# Reading a Nanobody Interface on Creatinine Amidohydrolase

## The site and the starting nanobody

A phenylalanine on a helix, with acidic residues on either side, is the landmark of this site. It offers a binder a flat aromatic surface in charged surroundings, so a side chain placed here must suit both. The target is creatinine amidohydrolase from Actinomycetes, and the sequence shown may be one domain of it.

Target sequence: MTGRNFGQLTALETSRLTPESILCLPIGSFEQHGPHLPLHTDAVIAEQFSARIVERYGDDFDLWQLPTLPYGLSLEHSWSAGTISLTTNTLSTLLRAVVAAYTRSVPARNLLIVNGHGGNRGILEAVLYELRRDCGVNACVLHPSSLSTAKIQTSLPEIHAGMRETSVMLALSPADVHIDRIPESFTEADLRRESIRDYILDRGVTWPWTSRDAEISSLGIMGSDPRGATSEIGEAIIESALNYCPPVLERLLKQEEFRST

The binder is a nanobody, a single antibody domain that makes most of its contacts through three loops, CDR1 to CDR3.

Starting nanobody: EVQLQESGGGLVQAGGSLRLSCAASGSTISDRFLGWYRQAPGKQREVVAVILRNGYTSYVDSVKGRFTISRDNAKNTVYLQMNSLKPEDTAVYYCNVFVRRRGGLSEWGKGTLVTVSS

This is the structural model for those sequences.
């Protein structure tokens, strides 16, 4: 297990990879997460969830964890100090360059992108077609929160820095969670469930929403009160997502090569 | 090449139990990644339970605590013990042996139908 962190390999050790190896590329973002979660929350989630996949399934599926990409597409939070967003062009160019370099350097041709940030969804999913065409990789994007079927009780849809994400961080990196920094006056009662559903959740129209909008966000939090978060809830969410990984890994390895498409 | 044959399905009332078996031939299943999957009518095939090469077992949320995956290396057989069955468990159940060589999965069985009546 300890030998499956790609960044810890010496150059000669890269000969352990084969065409059937799977490269796990964690990608996060660097953005506001309310008063209680750090700017690198999404990168921690992507990195630590990918590490859990590699720990559990690495020997069966020949998984290798790549260094985490810590910046993503965070324009919905760009109003906030500390948010560092790439552009779509820069993120797309970076992803293509990194993947192309790996395909020239090692024989592995299977790529699992582990996405920690909702704002990355559109560009990551679109870029898969270019990665297949131009780099000759069999690739997919895995979204840990969406893969999980763990049932948790929430009062609002969970979009950003709410009880769900805070619980995941309590499970993965408890020292990064600062619940005490949420003001006692914080309340989710001012948030409008129907505005969250209409503006953010896809009902046939996509809007460029912002976490500055007081109808959907309080203190940058868009979801249920984070003070209800527990590490037990977080572990249940993570474990559920991990249990659904095998068919993703199996399907990734079954795909025919698409070099000529 | 591994050949897989599921058995043990049938009709059972809610709350009942069934034990599914999957006999493997053509290759041993010792220390292999093994799984049970299911497919309800009109639905995608979904994972139910897996047993890793090292013996660790893993279950999806909807069956955790009710289903148990196991293997018998001497009989070259994998089992799924299903307790406290619910109508939503109605599906065709497939066993799977993962072989990493040359692009992944080697074989699925033909499936065995489980029907849980209310």

Numbering runs sequentially along each chain as shown, not by an antibody scheme. Everything here, structures and verdicts on binding alike, comes from computed prediction; nothing has been measured.

The landmark is the target's Phe61. In the starting model, the binder's Phe33 (CDR1), Phe98 and Arg100 (both CDR3) gather around it. Next door, binder Leu52 in CDR2 covers target Arg56 and Tyr57. A second target helix supplies Asn243, Tyr244, Pro246, Pro247 and Glu250, which meet CDR2 and the binder's framework. At each step below, one or two changes are made to the best design so far, called the parent.

## Arg56, Tyr57 and the Phe61 patch

The first step puts isoleucine in place of Leu52, the CDR2 residue resting on the target's Arg56 and Tyr57. Predicted binding by the isoleucine variant trails that of the parent, which stays. The model does not settle on a placement for the new side chain. Isoleucine is as greasy as leucine and the same size, so the likely issue is shape: it branches closer to the backbone.

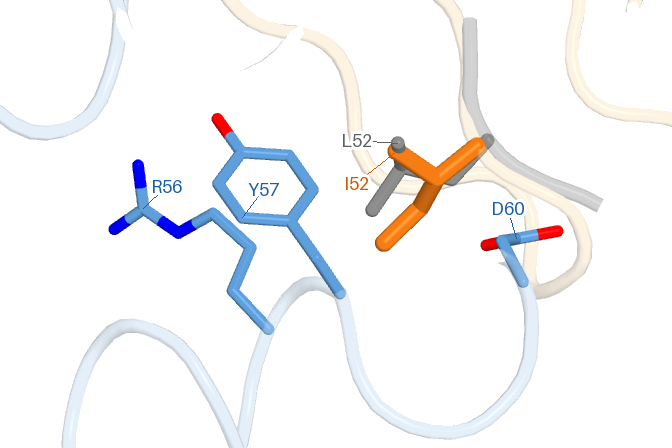
Isoleucine (orange) in place of Leu52 (gray), with target residues Arg56, Tyr57 and Asp60 in blue. Here and below, any dashes link polar atoms that lie close in one sampled model; the text counts only contacts that most of the models share.

The next step makes two changes in CDR3: aspartate in place of Phe98, which packs against target Phe61, Glu250 and Leu253, and tyrosine in place of Gly103, which only brushes Glu20, Leu253 and Lys254. The predicted affinity of this double variant, set against the parent, comes out behind, and the parent is kept. Neither new side chain is placed reliably. Aspartate probably suits position 98 poorly, since it swaps a greasy ring for a negative charge near Glu250, but the pair does not show which change does the harm.

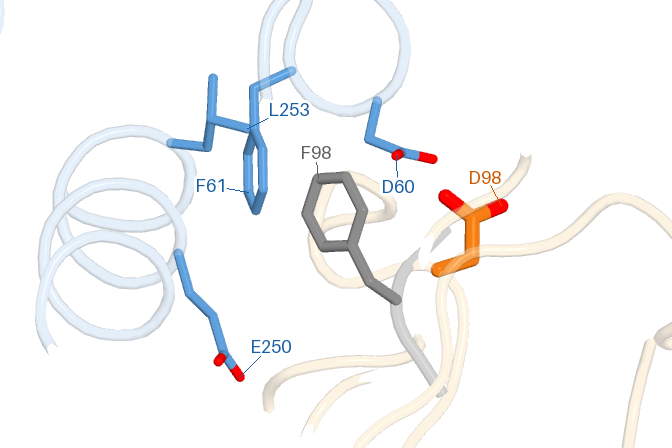
Aspartate in place of Phe98, with target residues Asp60, Phe61, Glu250 and Leu253.

Back at Leu52, still lying over Arg56 and Tyr57, the change is now to asparagine. Relative to the parent, asparagine is predicted to weaken the association with the target, so Leu52 remains. Its contacts cannot be read with any certainty. A plausible reason is that a polar side chain gives up the greasy surface leucine offers to Tyr57.

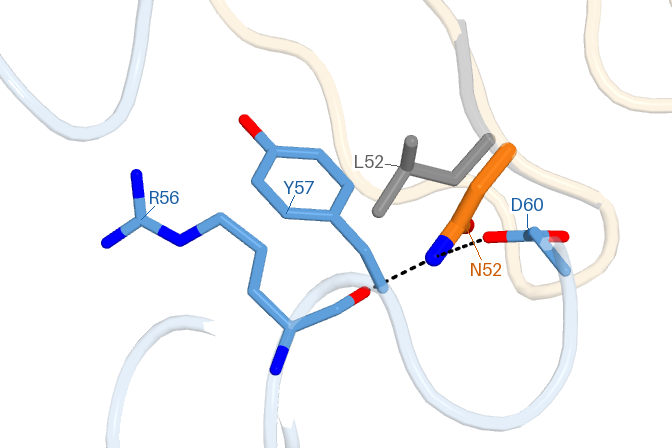
Asparagine in place of Leu52, with target residues Arg56, Tyr57 and Asp60.

Two CDR2 changes come together next. Phenylalanine takes the place of Arg53, whose side chain hydrogen-bonds to the backbone of target Asp59 and packs against Asp60. Valine takes the place of Ser58, which hydrogen-bonds to Asn243. I'd call this pair a predicted loser for binding the target, and neither change is carried forward. The model leaves both new residues poorly defined. Both changes discard polar groups that had partners, which may explain the loss, though not how it divides between them.

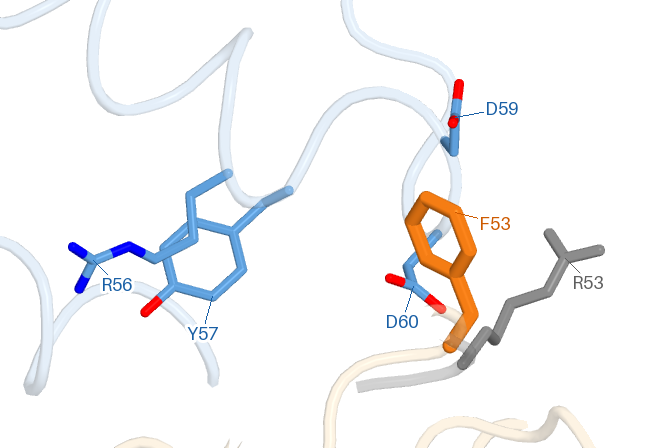
Phenylalanine in place of Arg53, laid onto the earlier design's pose, with target residues Arg56, Tyr57, Asp59 and Asp60.

## Phe61 and the Glu250 helix

Now CDR1: asparagine in place of Phe33, which packs against target Asp60, Phe61 and Pro246. Predicted binding by the asparagine variant trails that of the parent, and Phe33 stays. No dependable position emerges for the new side chain. Asparagine is smaller and polar, so it probably cannot replace the greasy contact with Phe61 and Pro246.

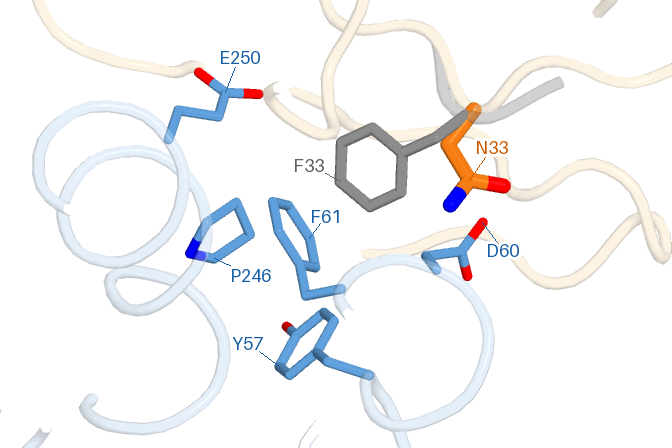
Asparagine in place of Phe33, laid onto the earlier design's pose, with target residues Tyr57, Asp60, Phe61, Pro246 and Glu250.

Late in CDR3, valine goes in place of Ser106, which has no lasting contact with the target. The predicted affinity of the valine variant, set against the parent, comes out ahead, and it becomes the new parent. Val106 packs against target Glu250 and Lys254, while the binder's unchanged Asn96 gains a hydrogen bond to Glu250. The likely gain is that valine brings a larger, greasier surface than serine to a spot that was idle.

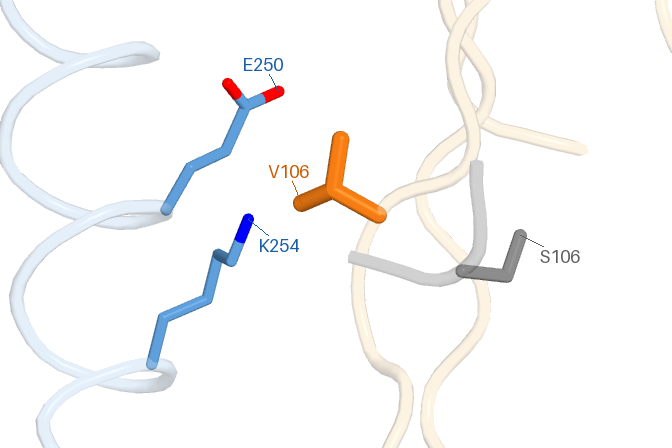
Valine in place of Ser106, with target residues Glu250 and Lys254.

Two aromatic residues change at once in the following step. Isoleucine replaces Phe33, which touches target Tyr57, Asp60, Phe61 and Pro246, and valine replaces Phe98, which touches Phe61 and Leu253. Relative to the parent, this pair is predicted to weaken the association with the target by a wide margin, so both phenylalanines remain. Neither replacement has a trustworthy placement. Both are greasy but smaller, so lost contact area around Phe61 is a reasonable suspicion; the two effects cannot be separated.

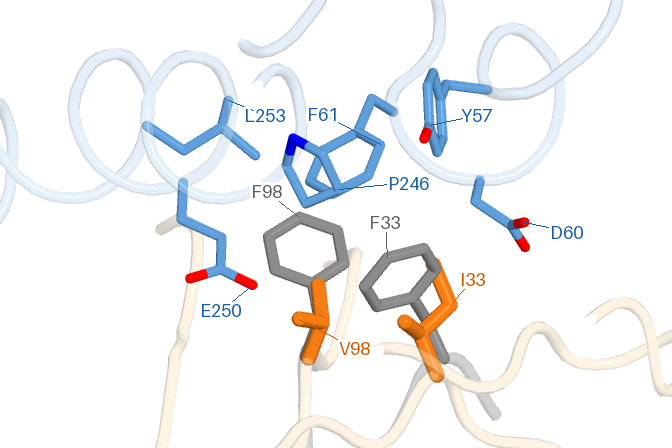
Isoleucine in place of Phe33 and valine in place of Phe98, with target residues Tyr57, Asp60, Phe61, Pro246, Glu250 and Leu253.

Leu52, packed on Arg56 and Tyr57, is next exchanged for tyrosine. I'd call tyrosine a heavy predicted loser for binding the target, and the parent is unchanged. The ring's position is not resolved. Tyrosine could in principle stack on Tyr57, but it is much bulkier than leucine, and the space here may not admit it.

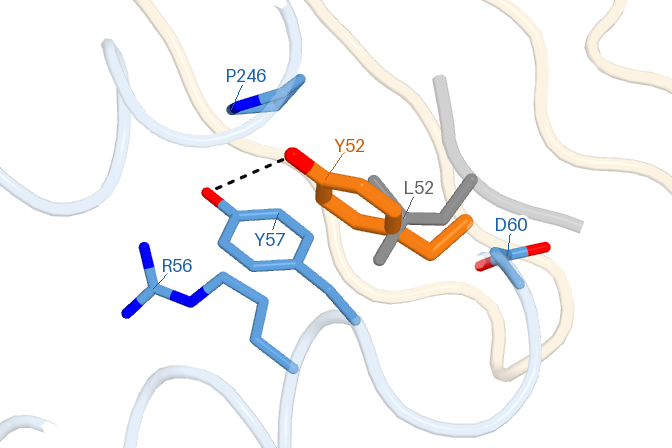
Tyrosine in place of Leu52, with target residues Arg56, Tyr57, Asp60 and Pro246.

## From Asn243 across to Phe61

This step pairs changes in two loops: asparagine in place of Ser58, which hydrogen-bonds to target Asn243, and valine in place of Gly104, which has no steady partner. Predicted binding by the double variant surpasses that of the parent, and both changes are carried forward. Asn58 hydrogen-bonds to Arg56 and Tyr57 and packs against Asn243; Val104 packs against Glu20 and Leu253. Asparagine's longer polar side chain probably helps it reach more partners than serine, but the credit cannot be split between the two changes.

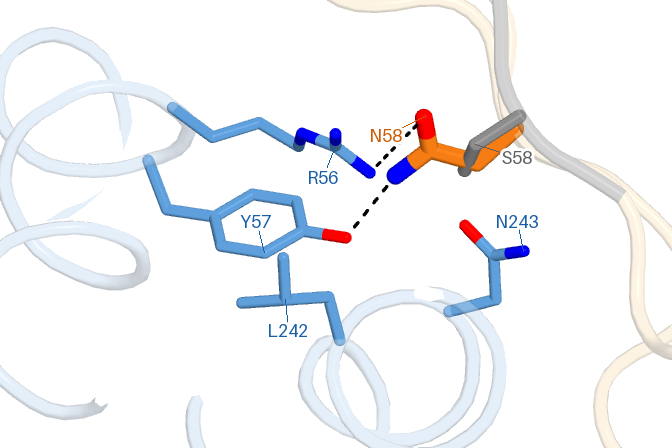
Asparagine in place of Ser58, with target residues Arg56, Tyr57, Leu242 and Asn243.

Serine in place of Leu52 is now combined with isoleucine in place of Phe98. The old residues pack on Arg56 and Tyr57, and on Phe61 and Leu253, respectively. The predicted affinity of this pair, set against the parent, comes out far behind, and neither change is kept. Ser52 is left with a glancing touch on Asp60, whereas Ile98 still packs against Phe61 and Glu250. Binder Tyr37 gains packing on Glu250, but Asp61 of the binder loses its hydrogen bond to the backbone of Ala150. Serine is probably too small and polar to cover what leucine covered; isoleucine's share stays open.

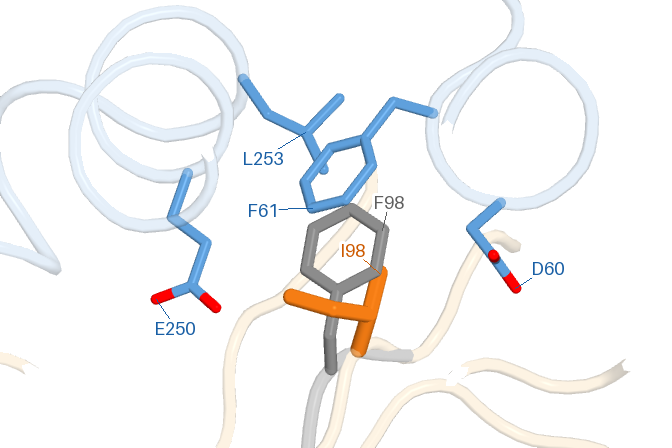
Isoleucine in place of Phe98, with target residues Asp60, Phe61, Glu250 and Leu253.

Position 98 then changes alone, with leucine in place of the phenylalanine that packs on Phe61 and Leu253. Relative to the parent, leucine is predicted to strengthen the association with the target, and it is carried forward. Yet the contact list shrinks: Leu98 keeps Phe61 only, and the salt bridge between binder Arg100 and target Asp62 disappears. The contacts do not explain this gain.

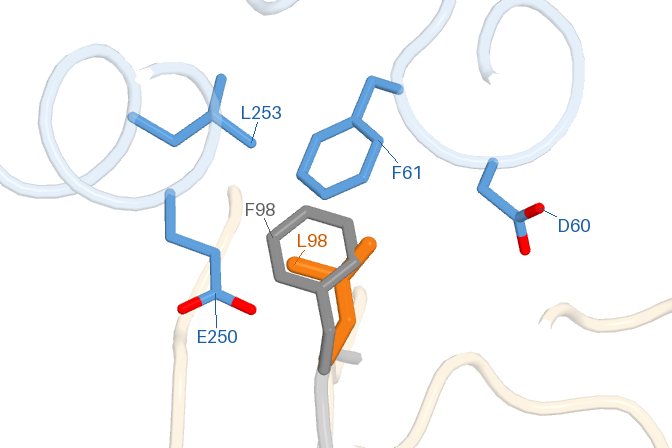
Leucine in place of Phe98, with target residues Asp60, Phe61, Glu250 and Leu253.

Phe33, lying against Tyr57, Asp60, Phe61 and Pro246, is tested with methionine. I'd call methionine neutral for predicted binding to the target; the parent keeps its phenylalanine. Met33 holds on to Asp60 and Phe61 but not to Tyr57 or Pro246. Methionine is long, flexible and greasy, which may be why it can stand in for the ring.

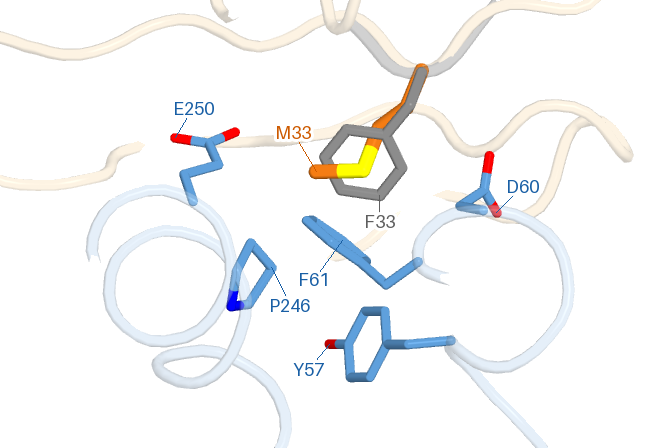
Methionine in place of Phe33, with target residues Tyr57, Asp60, Phe61, Pro246 and Glu250.

## The Leu253 edge and the Arg56 end

Two neighbours in CDR3 change together: leucine in place of Gly103 and isoleucine in place of Val104. In the current parent, neither old residue has a steady target contact. Predicted binding by this variant trails that of the parent by a large margin, so Gly103 and Val104 stay. The new side chains cannot be located with confidence. Both changes add bulk, and this stretch may lack room for it, though the pair does not say which addition matters.

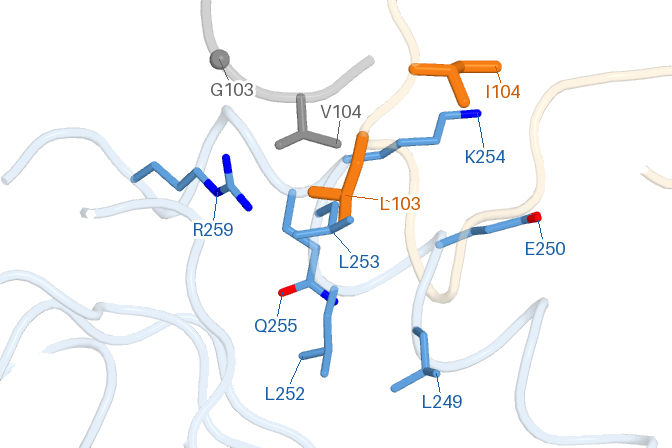
Leucine in place of Gly103 and isoleucine in place of Val104, laid onto the earlier design's pose, with target residues Leu249, Glu250, Leu252, Leu253, Lys254, Gln255 and Arg259.

Tyrosine in place of Leu52 comes up a second time, now in a parent that carries Asn58, Leu98, Val104 and Val106. Leu52 still packs on Arg56 and Tyr57. The predicted affinity of the tyrosine variant, set against the parent, comes out far behind, and leucine stays. As before, the ring has no settled place. The result fits the earlier suspicion about bulk, and the altered surroundings do not relieve it.

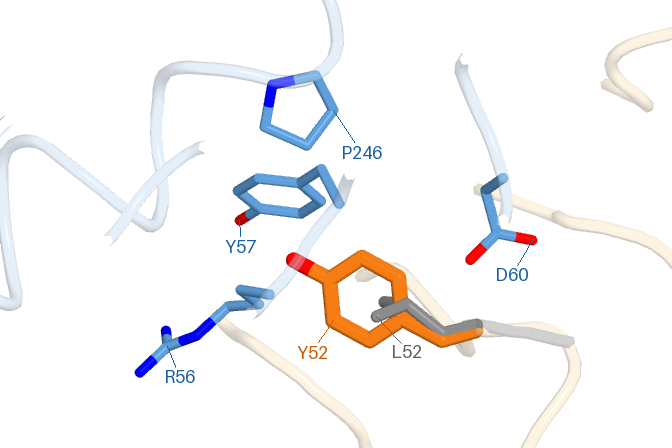
Tyrosine in place of Leu52, laid onto the earlier design's pose, with target residues Arg56, Tyr57, Asp60 and Pro246.

Next, isoleucine in place of Leu52 is joined by serine in place of Arg53. Leu52 has its usual partners, Arg56 and Tyr57; Arg53 hydrogen-bonds through its side chain to the backbone of Asp59, and through its own backbone to Asp60, which it also packs against. Relative to the parent, the pair is predicted to weaken the association with the target, and it is dropped. Ile52 keeps both contacts, Ser53 hydrogen-bonds to Asp60, and Asn58 gains a bond to Asn243. Serine lacks arginine's positive charge, a likely cost beside Asp59 and Asp60, but isoleucine may contribute too, having already lost alone in the starting design.

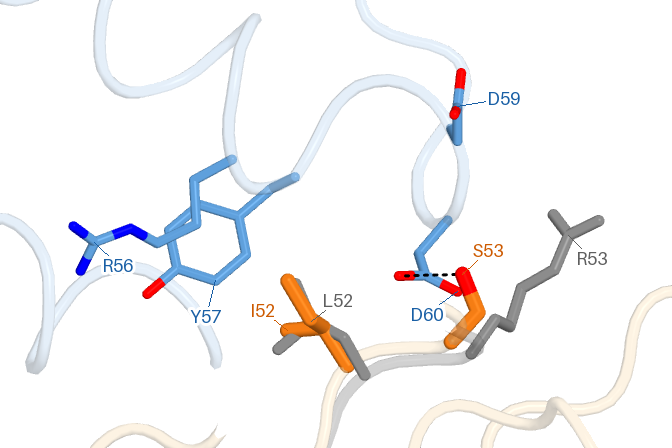
Isoleucine in place of Leu52 and serine in place of Arg53, with target residues Arg56, Tyr57, Asp59 and Asp60.

The last step returns to CDR3, with alanine in place of Val104 and arginine in place of Leu105. Neither old residue holds a steady contact in the parent. I'd call this pair a predicted winner for binding the target, and both changes are kept. Ala104 packs against Glu20 and Leu253, while Arg105 finds no lasting partner. Alanine's smaller size may let it sit more comfortably here, but the contacts do not show what arginine adds, if anything.

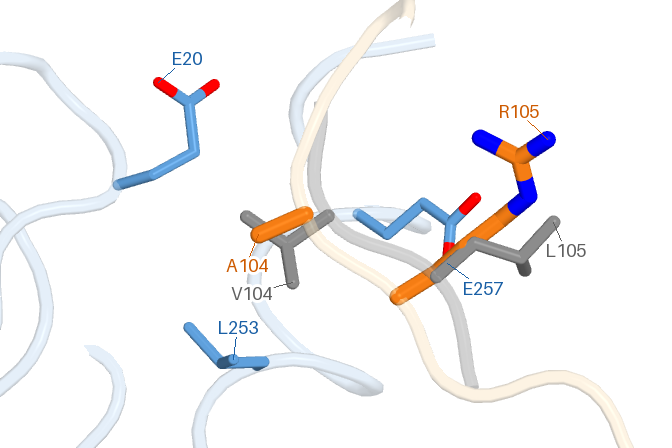
Alanine in place of Val104 and arginine in place of Leu105, with target residues Glu20, Leu253 and Glu257.

## The finished interface

This last variant is the overall best, and its predicted binding is far ahead of the starting nanobody's. It differs from the start by Asn58, Leu98, Ala104, Arg105 and Val106.

Final nanobody: EVQLQESGGGLVQAGGSLRLSCAASGSTISDRFLGWYRQAPGKQREVVAVILRNGYTNYVDSVKGRFTISRDNAKNTVYLQMNSLKPEDTAVYYCNVLVRRRGARVEWGKGTLVTVSS

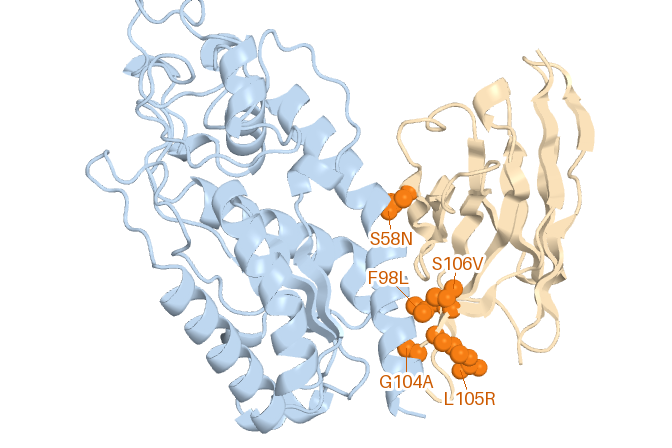
The whole final complex, with the target in pale blue, the binder in pale orange, and the side chains that differ from the start as orange spheres.

## What this target wants from a binder

The predictions favor leucine at position 52, over Arg56 and Tyr57. Isoleucine, asparagine and tyrosine each lose there as single changes, so neither greasiness nor aromaticity is enough; size and shape seem to matter as well.

Around Phe61, they favor a large greasy side chain at position 33, where phenylalanine and methionine come out even and asparagine loses. At position 98 they favor leucine over phenylalanine. Aspartate, valine and isoleucine fare badly there, but only alongside other changes, so the case against each is weaker.

Near Asp59 and Asp60, keeping Arg53 is the safer choice: both replacements lose, though always in company. Facing Asn243, asparagine at 58 looks promising for its hydrogen bonds to Arg56 and Tyr57, with the credit shared with a change at 104.

Along the Glu250 and Leu253 edge, valine at 106 is favored over serine on its own evidence. Position 104 appears to want something small, and bulk at 103 is best avoided, but both lessons rest on paired changes. Arginine at 105 is acceptable in the final design, without a contact to justify it.

The framework contacts are worth preserving too: Tyr37 with Pro247 and Glu250, Val47 with Tyr244 and Pro247, and Asp61 with Thr149, Ser240 and the backbone of Ala150. None of these binder residues is varied here, so their importance is inferred from the model alone.